# Substitutions in a minibinder directed at a germin-like protein

The starting design is a 67-residue minibinder that lays its first helix and part of its β-sheet against a largely hydrophobic sheet on a germin-like protein from rosids. Charged side chains pair up around the edges of this patch. All structures and binding effects described here are computed, and none has been measured.

Target sequence: MEGFHFLQALFILALASSLAYAFDPSPLQDFCVAINDPNDANGGLNPPHTHPRATEILVVLEGTLYVGFVTSNPDNRLIAKVLNKGDVFVFPVGLVHFQFNPGKSKAVAIAALSSQDPGVITIANAVFGSDPSINPDVLSKAFKLDKSMVKSLQSKF

Starting binder sequence: MSAEERIREVASAMVQMLFPDVPARGKEVVRVYLDERDGREVVVFEFADGSRLYVDRDGRQEYEPAA

Predicted starting complex, target first:
Amino acid sequence: MEGFHFLQALFILALASSLAYAFDPSPLQDFCVAINDPNDANGGLNPPHTHPRATEILVVLEGTLYVGFVTSNPDNRLIAKVLNKGDVFVFPVGLVHFQFNPGKSKAVAIAALSSQDPGVITIANAVFGSDPSINPDVLSKAFKLDKSMVKSLQSKF
Amino acid sequence: MSAEERIREVASAMVQMLFPDVPARGKEVVRVYLDERDGREVVVFEFADGSRLYVDRDGRQEYEPAA
Repeated sequence: MEGFHFLQALFILALASSLAYAFDPSPLQDFCVAINDPNDANGGLNPPHTHPRATEILVVLEGTLYVGFVTSNPDNRLIAKVLNKGDVFVFPVGLVHFQFNPGKSKAVAIAALSSQDPGVITIANAVFGSDPSINPDVLSKAFKLDKSMVKSLQSKF
Repeated sequence: MSAEERIREVASAMVQMLFPDVPARGKEVVRVYLDERDGREVVVFEFADGSRLYVDRDGRQEYEPAA
């Protein structure tokens, strides 16, 4: 009977090793190309979002980008910059950040994320665009908005 | 340092961080530029050995070995 428990422990360990490999946040897995066109439907904005499982580094190849991130509570400090060709910026893991093309022509950047599975949570889509919807009373209280404004936002996201 | 040199150095550092099994891993980047491939905009990583990596805005990657 003791040999049976030993074999079961080996099997569980082998499964855990496979799962750990599958979830290993390998160095730099994703290259991202941002082609930020002010004429796109999004108006050249990559809106406030977070990567729950990765830090991101970005370098501008062409054009101009306004970028930034907001630090955690309690300070909620905006760290932002206008980047030109060859400029580099870092978005720390989990922090809310954005990129915006303030110009009239395309901005092009490359980014690398510190995980195979960085995740993405776009703040407006999560808050106002969830399915099912978050009860408007919750959002009205949380954002200090009239319920009619909350319902309006929920219809758009 | 020029903008082009900074881009090349940062791109090379990014490529060094790839998984061991990825063909582009560890290659020296000599140029990075925007181009078009099969009707889609791509960023091209050109490596010292003549190989290329193509990355589009959807994150699709294609590796082209040296001729």

Every substitution is in the binder. Each step is made on, and compared with, the current lead, which is initially the starting design.

## 1. A3G+E4R+R6M

In the binder's helix, A3 rests against target K85 and E4 forms a salt bridge with it. R6 hydrogen-bonds to the backbone of target G86 and touches V88. The predicted change in binding for A3G+E4R+R6M is a large decrease, and the lead stands. No reliable pose emerges. Charge reversal beside the lysine, loss of the hydrogen bond and a helix loosened by glycine could each contribute.

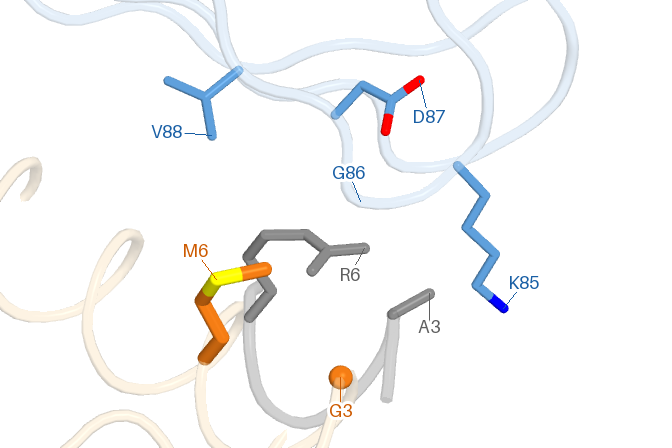
R6M and A3G overlaid on the earlier pose near target K85, G86, D87 and V88, with old side chains gray, new ones orange and target residues blue. Each close-up shows one of several predicted models, with close polar atoms joined by dashes; a bond that most other predictions lack is treated as absent in the text.

## 2. M14E

Helix residue M14 lies among target F31, I57, I110, A111 and A112. The M14E variant is dropped, as it is predicted to bind far worse. It cannot be placed on the target with confidence, probably because burying a carboxylate among nonpolar side chains strips away its water without supplying a partner.

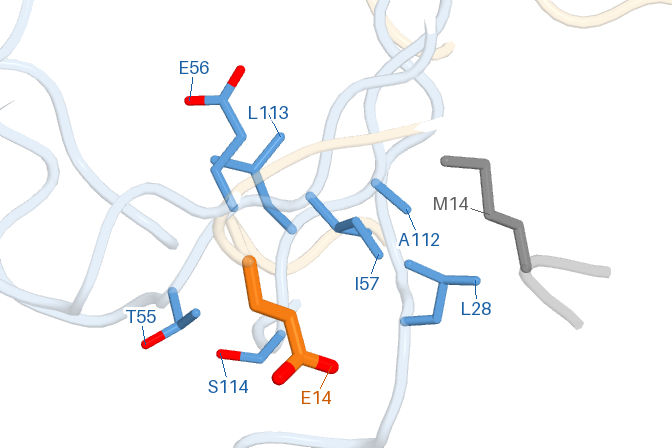
M14E overlaid on the earlier pose near target L28, I57 and A112.

## 3. V55Q

V55, in the binder's third strand, touches target V33. With V55Q, binding is expected to stay level with the current lead, which is retained. Glutamine keeps that contact, reaches target F31 and hydrogen-bonds to its backbone. The cost of desolvating the amide may cancel these gains.

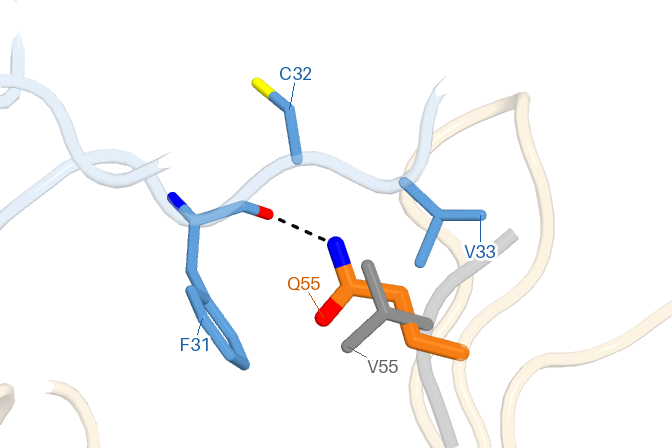
V55Q beside target F31, C32 and V33.

## 4. F19Y

Binder loop residue F19 lies against target S26, Q29 and Q116. The F19Y mutant looks about even with the lead in prediction and is not adopted. Tyrosine only grazes Q116, which suggests that the original ring's contacts contribute little.

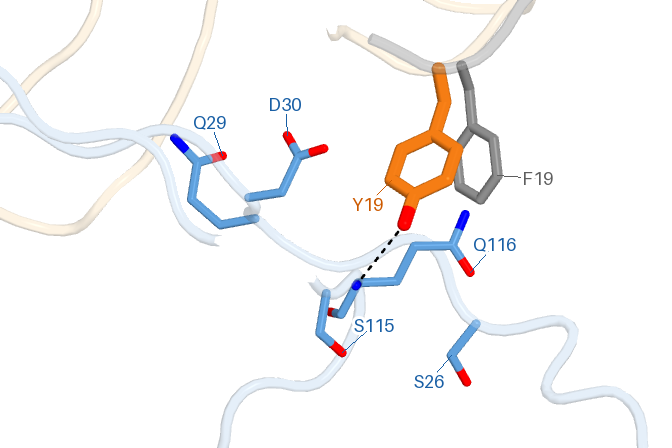
F19Y near target S26, Q29 and Q116.

## 5. V10L+E41Q+F45A

Helix residue V10 touches target V59. In the binder's second strand, E41 lies on target I35 and forms a salt bridge with K106, while F45 covers target F31 and I110. The predicted effect of V10L+E41Q+F45A is a decrease in binding, so the lead stands.

The leucine adds contact with target V88, and the glutamine touches I35 and K106 without the salt bridge. The alanine makes no lasting contact, and binder F19 shifts from target Q29 to D30. Lost hydrophobic cover is a plausible cause, though it is not tested separately.

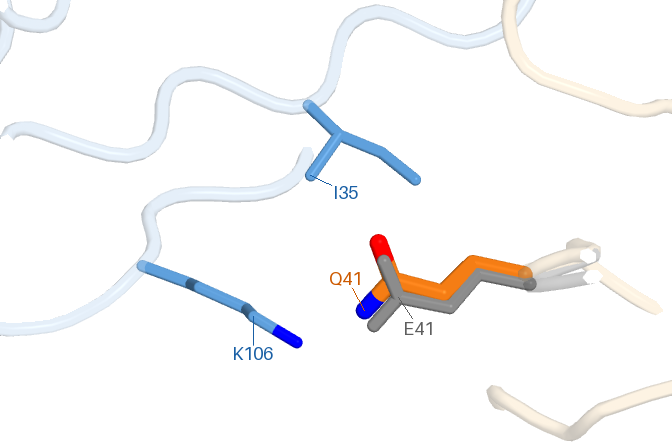
E41Q beside target I35 and K106.

## 6. E4L+L18F+V43I

Binder E4 pairs with target K85, loop residue L18 touches target F31, and V43 in the second strand sits among target V33, L61 and I110. The E4L+L18F+V43I variant is predicted to bind worse and is discarded. Its pose is too uncertain to read. Leucine cannot form the salt bridge, and the two larger side chains may crowd the interface.

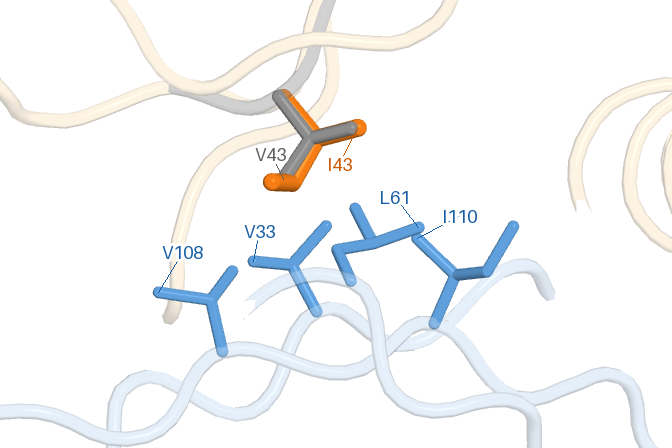
V43I overlaid on the earlier pose near target V33, L61, V108 and I110.

## 7. L34P

L34, in the binder's first strand, contacts target I35 and V108. With L34P, binding is expected to increase, and the variant becomes the current lead. Proline keeps only the V108 contact, and binder F19 loses touch with target Q29. The contacts do not explain the gain; proline may fix the local backbone in a favorable shape.

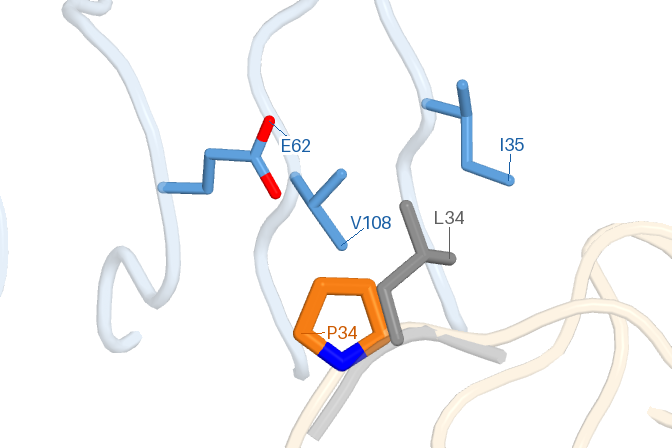
L34P near target I35, E62 and V108.

## 8. M14L+V15R+V55I

Binder M14 touches target F31, I110, A111 and A112. Its helix neighbor V15 also meets F31, and binder V55 lies on F31 and V33. In prediction, M14L+V15R+V55I looks like a large step backward and is set aside.

The leucine retains only target A112, the isoleucine only F31, and the arginine has no stable partner. Binder F19 leaves target L28, and the salt bridge from binder R57 to target D40 breaks. Branched leucine may lack methionine's reach, and arginine is a poor match for a nonpolar patch, but their effects cannot be separated.

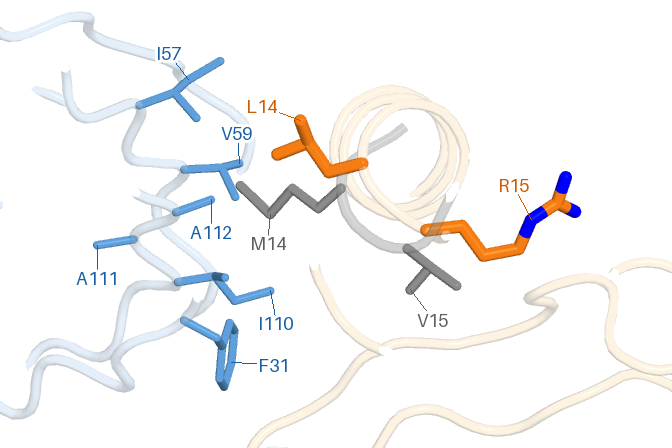
M14L and V15R near target F31, I57, I110 and A112.

## 9. F19Y

In the current lead, which carries L34P, binder loop residue F19 rests on target L28. The predicted change in binding for F19Y is negligible, and phenylalanine stays. Tyrosine keeps L28 and adds target Q116, but as in step 4, the extra hydroxyl seems to offer no advantage.

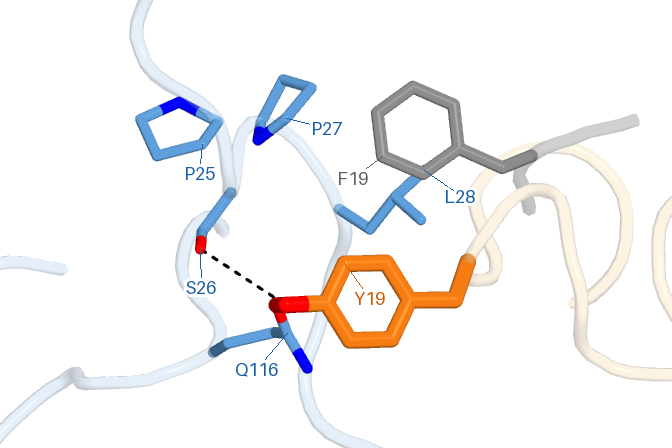
F19Y near target P27, L28 and Q116.

## 10. E41L

Binder E41 combines contact with target I35 and a salt bridge to K106. The E41L variant brings neither gain nor loss in predicted binding and is not kept. Leucine gives up the charge pair and lies against target I35 and V108. Either the added packing compensates, or the salt bridge is worth little.

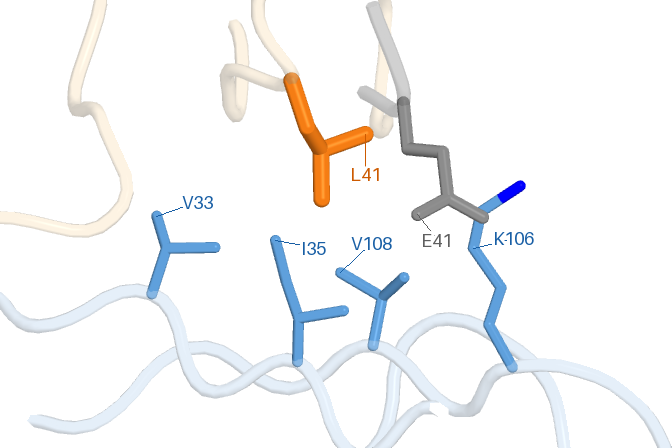
E41L near target I35, K106 and V108.

## 11. R6K+E41H+Q61H

Binder R6 hydrogen-bonds to target G86 and touches V88, E41 engages target I35 and K106, and Q61 in the binder's fourth strand brushes target F31. With R6K+E41H+Q61H, binding is expected to fall far below that of the lead, which stands.

The lysine only skims target G86 and D87, H41 keeps just I35, and H61 has no lasting contact. Binder R57 loses target D40 and F19 trades target L28 for F31, while binder L18 and R60 pick up target A112 and P27. Since step 10 tolerates losing the K106 salt bridge, R6K is a reasonable suspect: lysine keeps the charge but lacks arginine's broad hydrogen-bonding group.

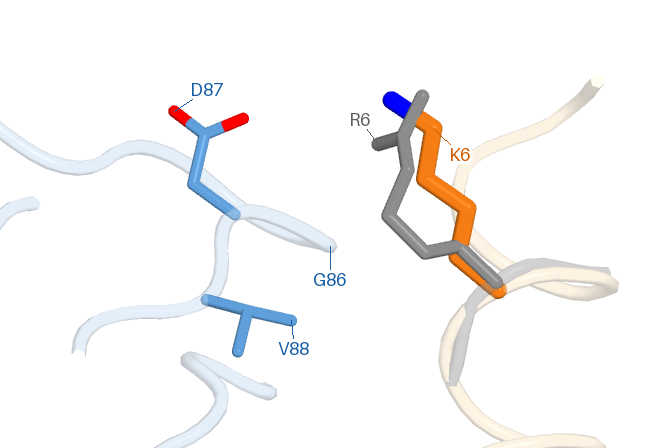
R6K beside target G86, D87 and V88.

## 12. A3P+E4D+E41D

Binder A3 and E4 both touch target K85, with E4 forming a salt bridge, and binder E41 engages target I35 and K106. The A3P+E4D+E41D mutant looks level with the lead in prediction and is not carried forward. Both aspartates preserve their salt bridges, and proline still touches K85. Shorter acids probably suffice because lysine is flexible, and proline is often tolerated in a helix's first turn.

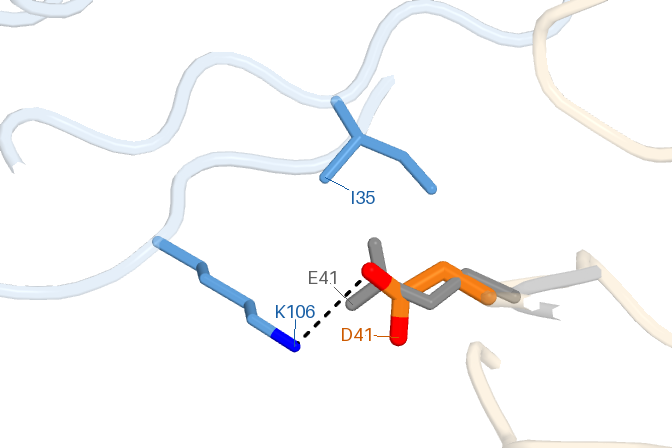
E41D beside target I35 and K106.

## 13. E4R+R6D+Q61S

Binder E4 pairs with target K85, R6 holds the backbone of target G86, and Q61 lightly touches target F31. The predicted change in binding for E4R+R6D+Q61S is a large decrease, and the variant is rejected. No dependable pose is found. In the lead's orientation, arginine would face target K85 and aspartate would lie near target D87, so repulsion at both positions is a likely contributor.

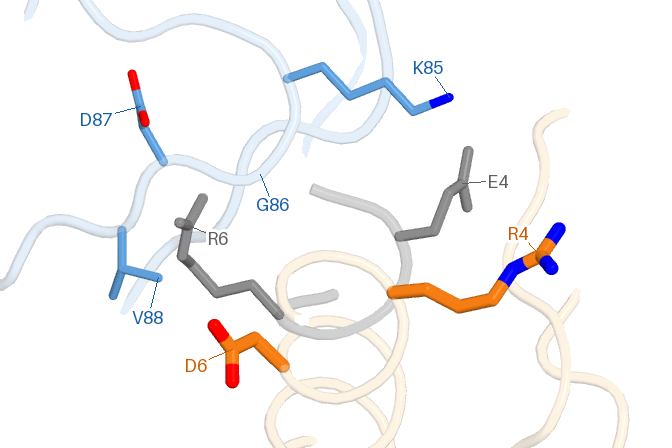
R6D and E4R overlaid on the earlier pose near target K85, G86 and D87.

## 14. F19P

Binder F19, in the loop after the helix, touches target L28. The F19P variant is predicted to bind better and becomes the current lead, with L34P retained. Proline contacts target L28 and Q116. Tyrosine reaches the same residues in step 9 without benefit, so the gain more plausibly comes from a stiffer loop or reduced bulk.

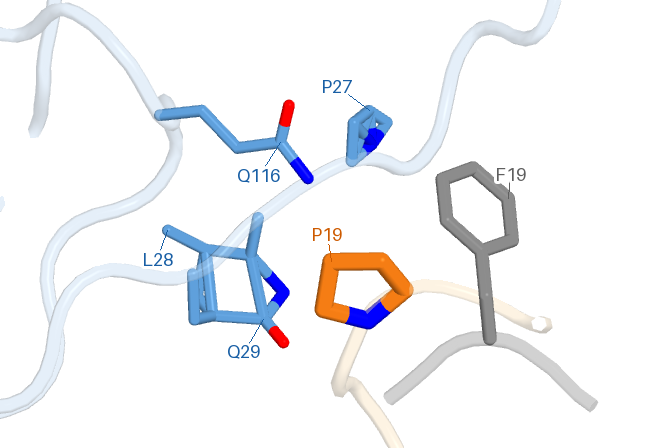
F19P near target L28, Q29 and Q116.

## 15. Q61L

Binder Q61 makes only glancing contact with target F31. With Q61L, binding is expected to stay level, and the lead is unchanged. Leucine settles against F31 and binder V55 gains target I110, but binder V15 loses F31. Packing appears to be redistributed with no net benefit.

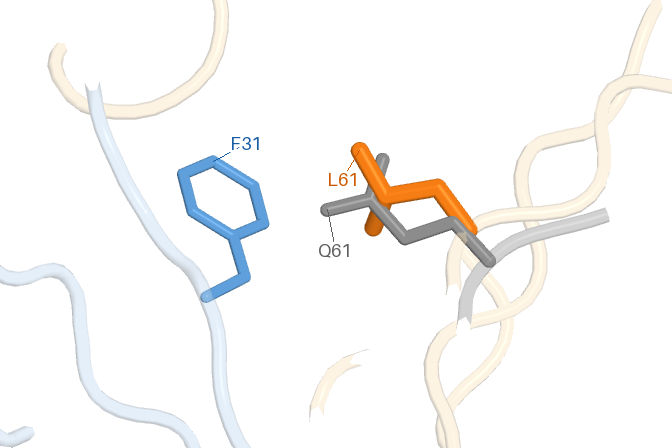
Q61L beside target F31.

## 16. F45V

Binder F45 covers target F31 and I110. In prediction, the F45V mutant looks like an even trade and is not adopted. Valine just grazes I110, while binder Q61 now rests against F31. The aromatic ring therefore seems dispensable, perhaps because a neighbor can partly fill in.

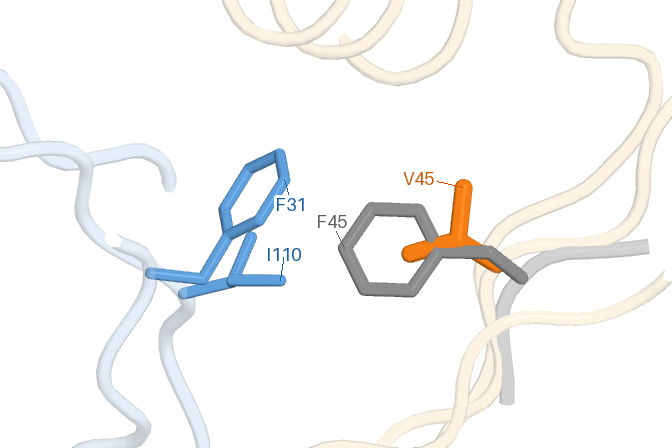
F45V near target F31 and I110.

## 17. M17Y+V55I+D56K

Helix residue M17 touches target Q29. In the binder's third strand, V55 lies on target F31 and V33, and D56 brushes V33. The predicted change in binding for M17Y+V55I+D56K is an increase, and all three substitutions join the current lead.

Isoleucine extends the packing to target I110. The tyrosine makes no stable contact, the lysine still only brushes V33, and binder V15 and L53 lose target F31. Better filling by isoleucine is one explanation, but V55I is never tested alone and also occurs in the much poorer variant of step 8.

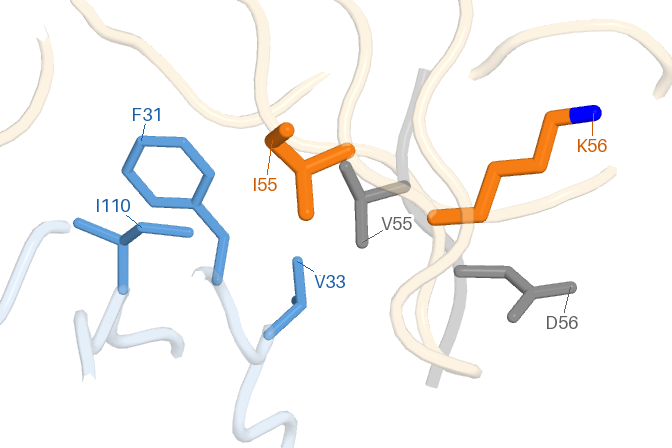
V55I and D56K near target F31, V33 and I110.

## 18. A3R+I7M+F45S

In the helix, A3 touches target K85 and I7 lies against target L61, K85 and G86. Binder F45 covers target F31 and I110. The A3R+I7M+F45S variant is dropped, with far worse predicted binding.

Methionine keeps the isoleucine's partners, arginine only skims K85 and G86, and serine has no lasting contact. Binder V43 loses target I110, although V15 and L53 regain target F31. A positive charge near K85 and a small polar residue over the hydrophobic patch could both be costly.

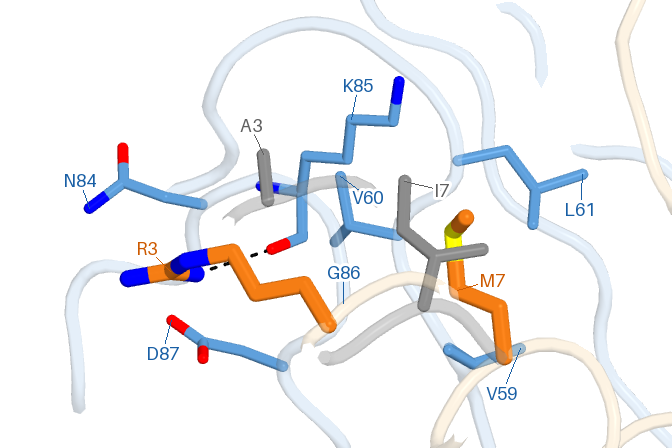
I7M and A3R near target L61, K85 and G86.

## 19. E9M

Helix residue E9 has no persistent contact with the target. With E9M, binding is expected to stay level, and the lead is retained. Methionine makes no lasting contact either, consistent with a position outside the interface.

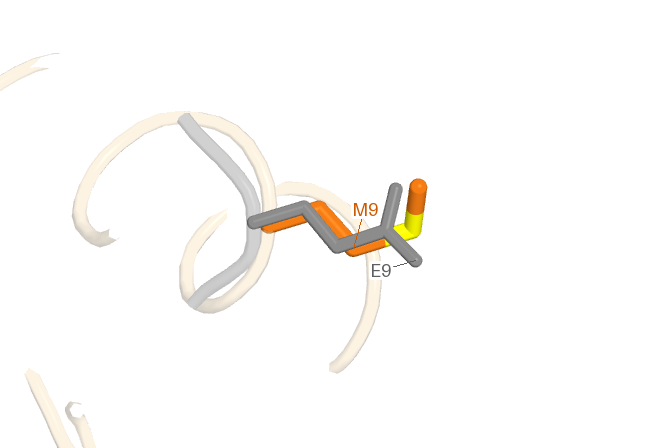
E9M, with no target residue close enough to be drawn.

## The resulting design

The best design is the lead from step 17, carrying M17Y+F19P+L34P+V55I+D56K. It is predicted to bind far better than the starting design, and its interface is modelled with confidence.

Final binder sequence: MSAEERIREVASAMVQYLPPDVPARGKEVVRVYPDERDGREVVVFEFADGSRLYIKRDGRQEYEPAA

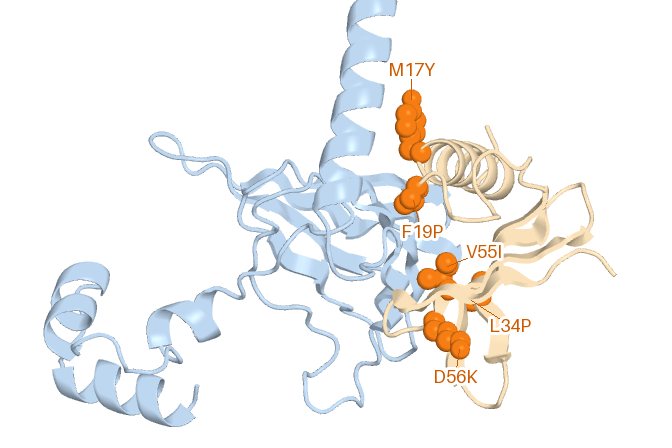
The final complex, with the target pale blue, the binder pale orange and side chains that differ from the start as orange spheres.

## What this target wants from a binder

The predictions favor nonpolar cover over target F31, V33, I57, V59, L61 and I110, supplied by binder I7, V10, M14, L18, V32, V43, F45 and I55. Methionine at binder position 14 has the clearest support, since glutamate alone causes a large predicted loss. Position 45 accepts phenylalanine or valine, whereas alanine and serine appear only in poorer combinations. Position 55 tolerates glutamine, which finds a backbone partner.

At the rim, the predictions favor an acid at binder position 4 facing target K85, and arginine at position 6, which in the final model hydrogen-bonds to target G86 and pairs with D87. Both inferences rest on combined substitutions. Binder R57 holds target I35 and D40, though it is never varied. Position 41 is more permissive, accepting either acid or leucine.

Proline at binder positions 19 and 34 gives the only predicted gains traceable to single substitutions, possibly by restraining the backbone. The predictions argue against charge in the hydrophobic center, positive residues beside target K85 and replacing binder R6, and they show no benefit from extra hydrophobicity at binder positions 9 and 61.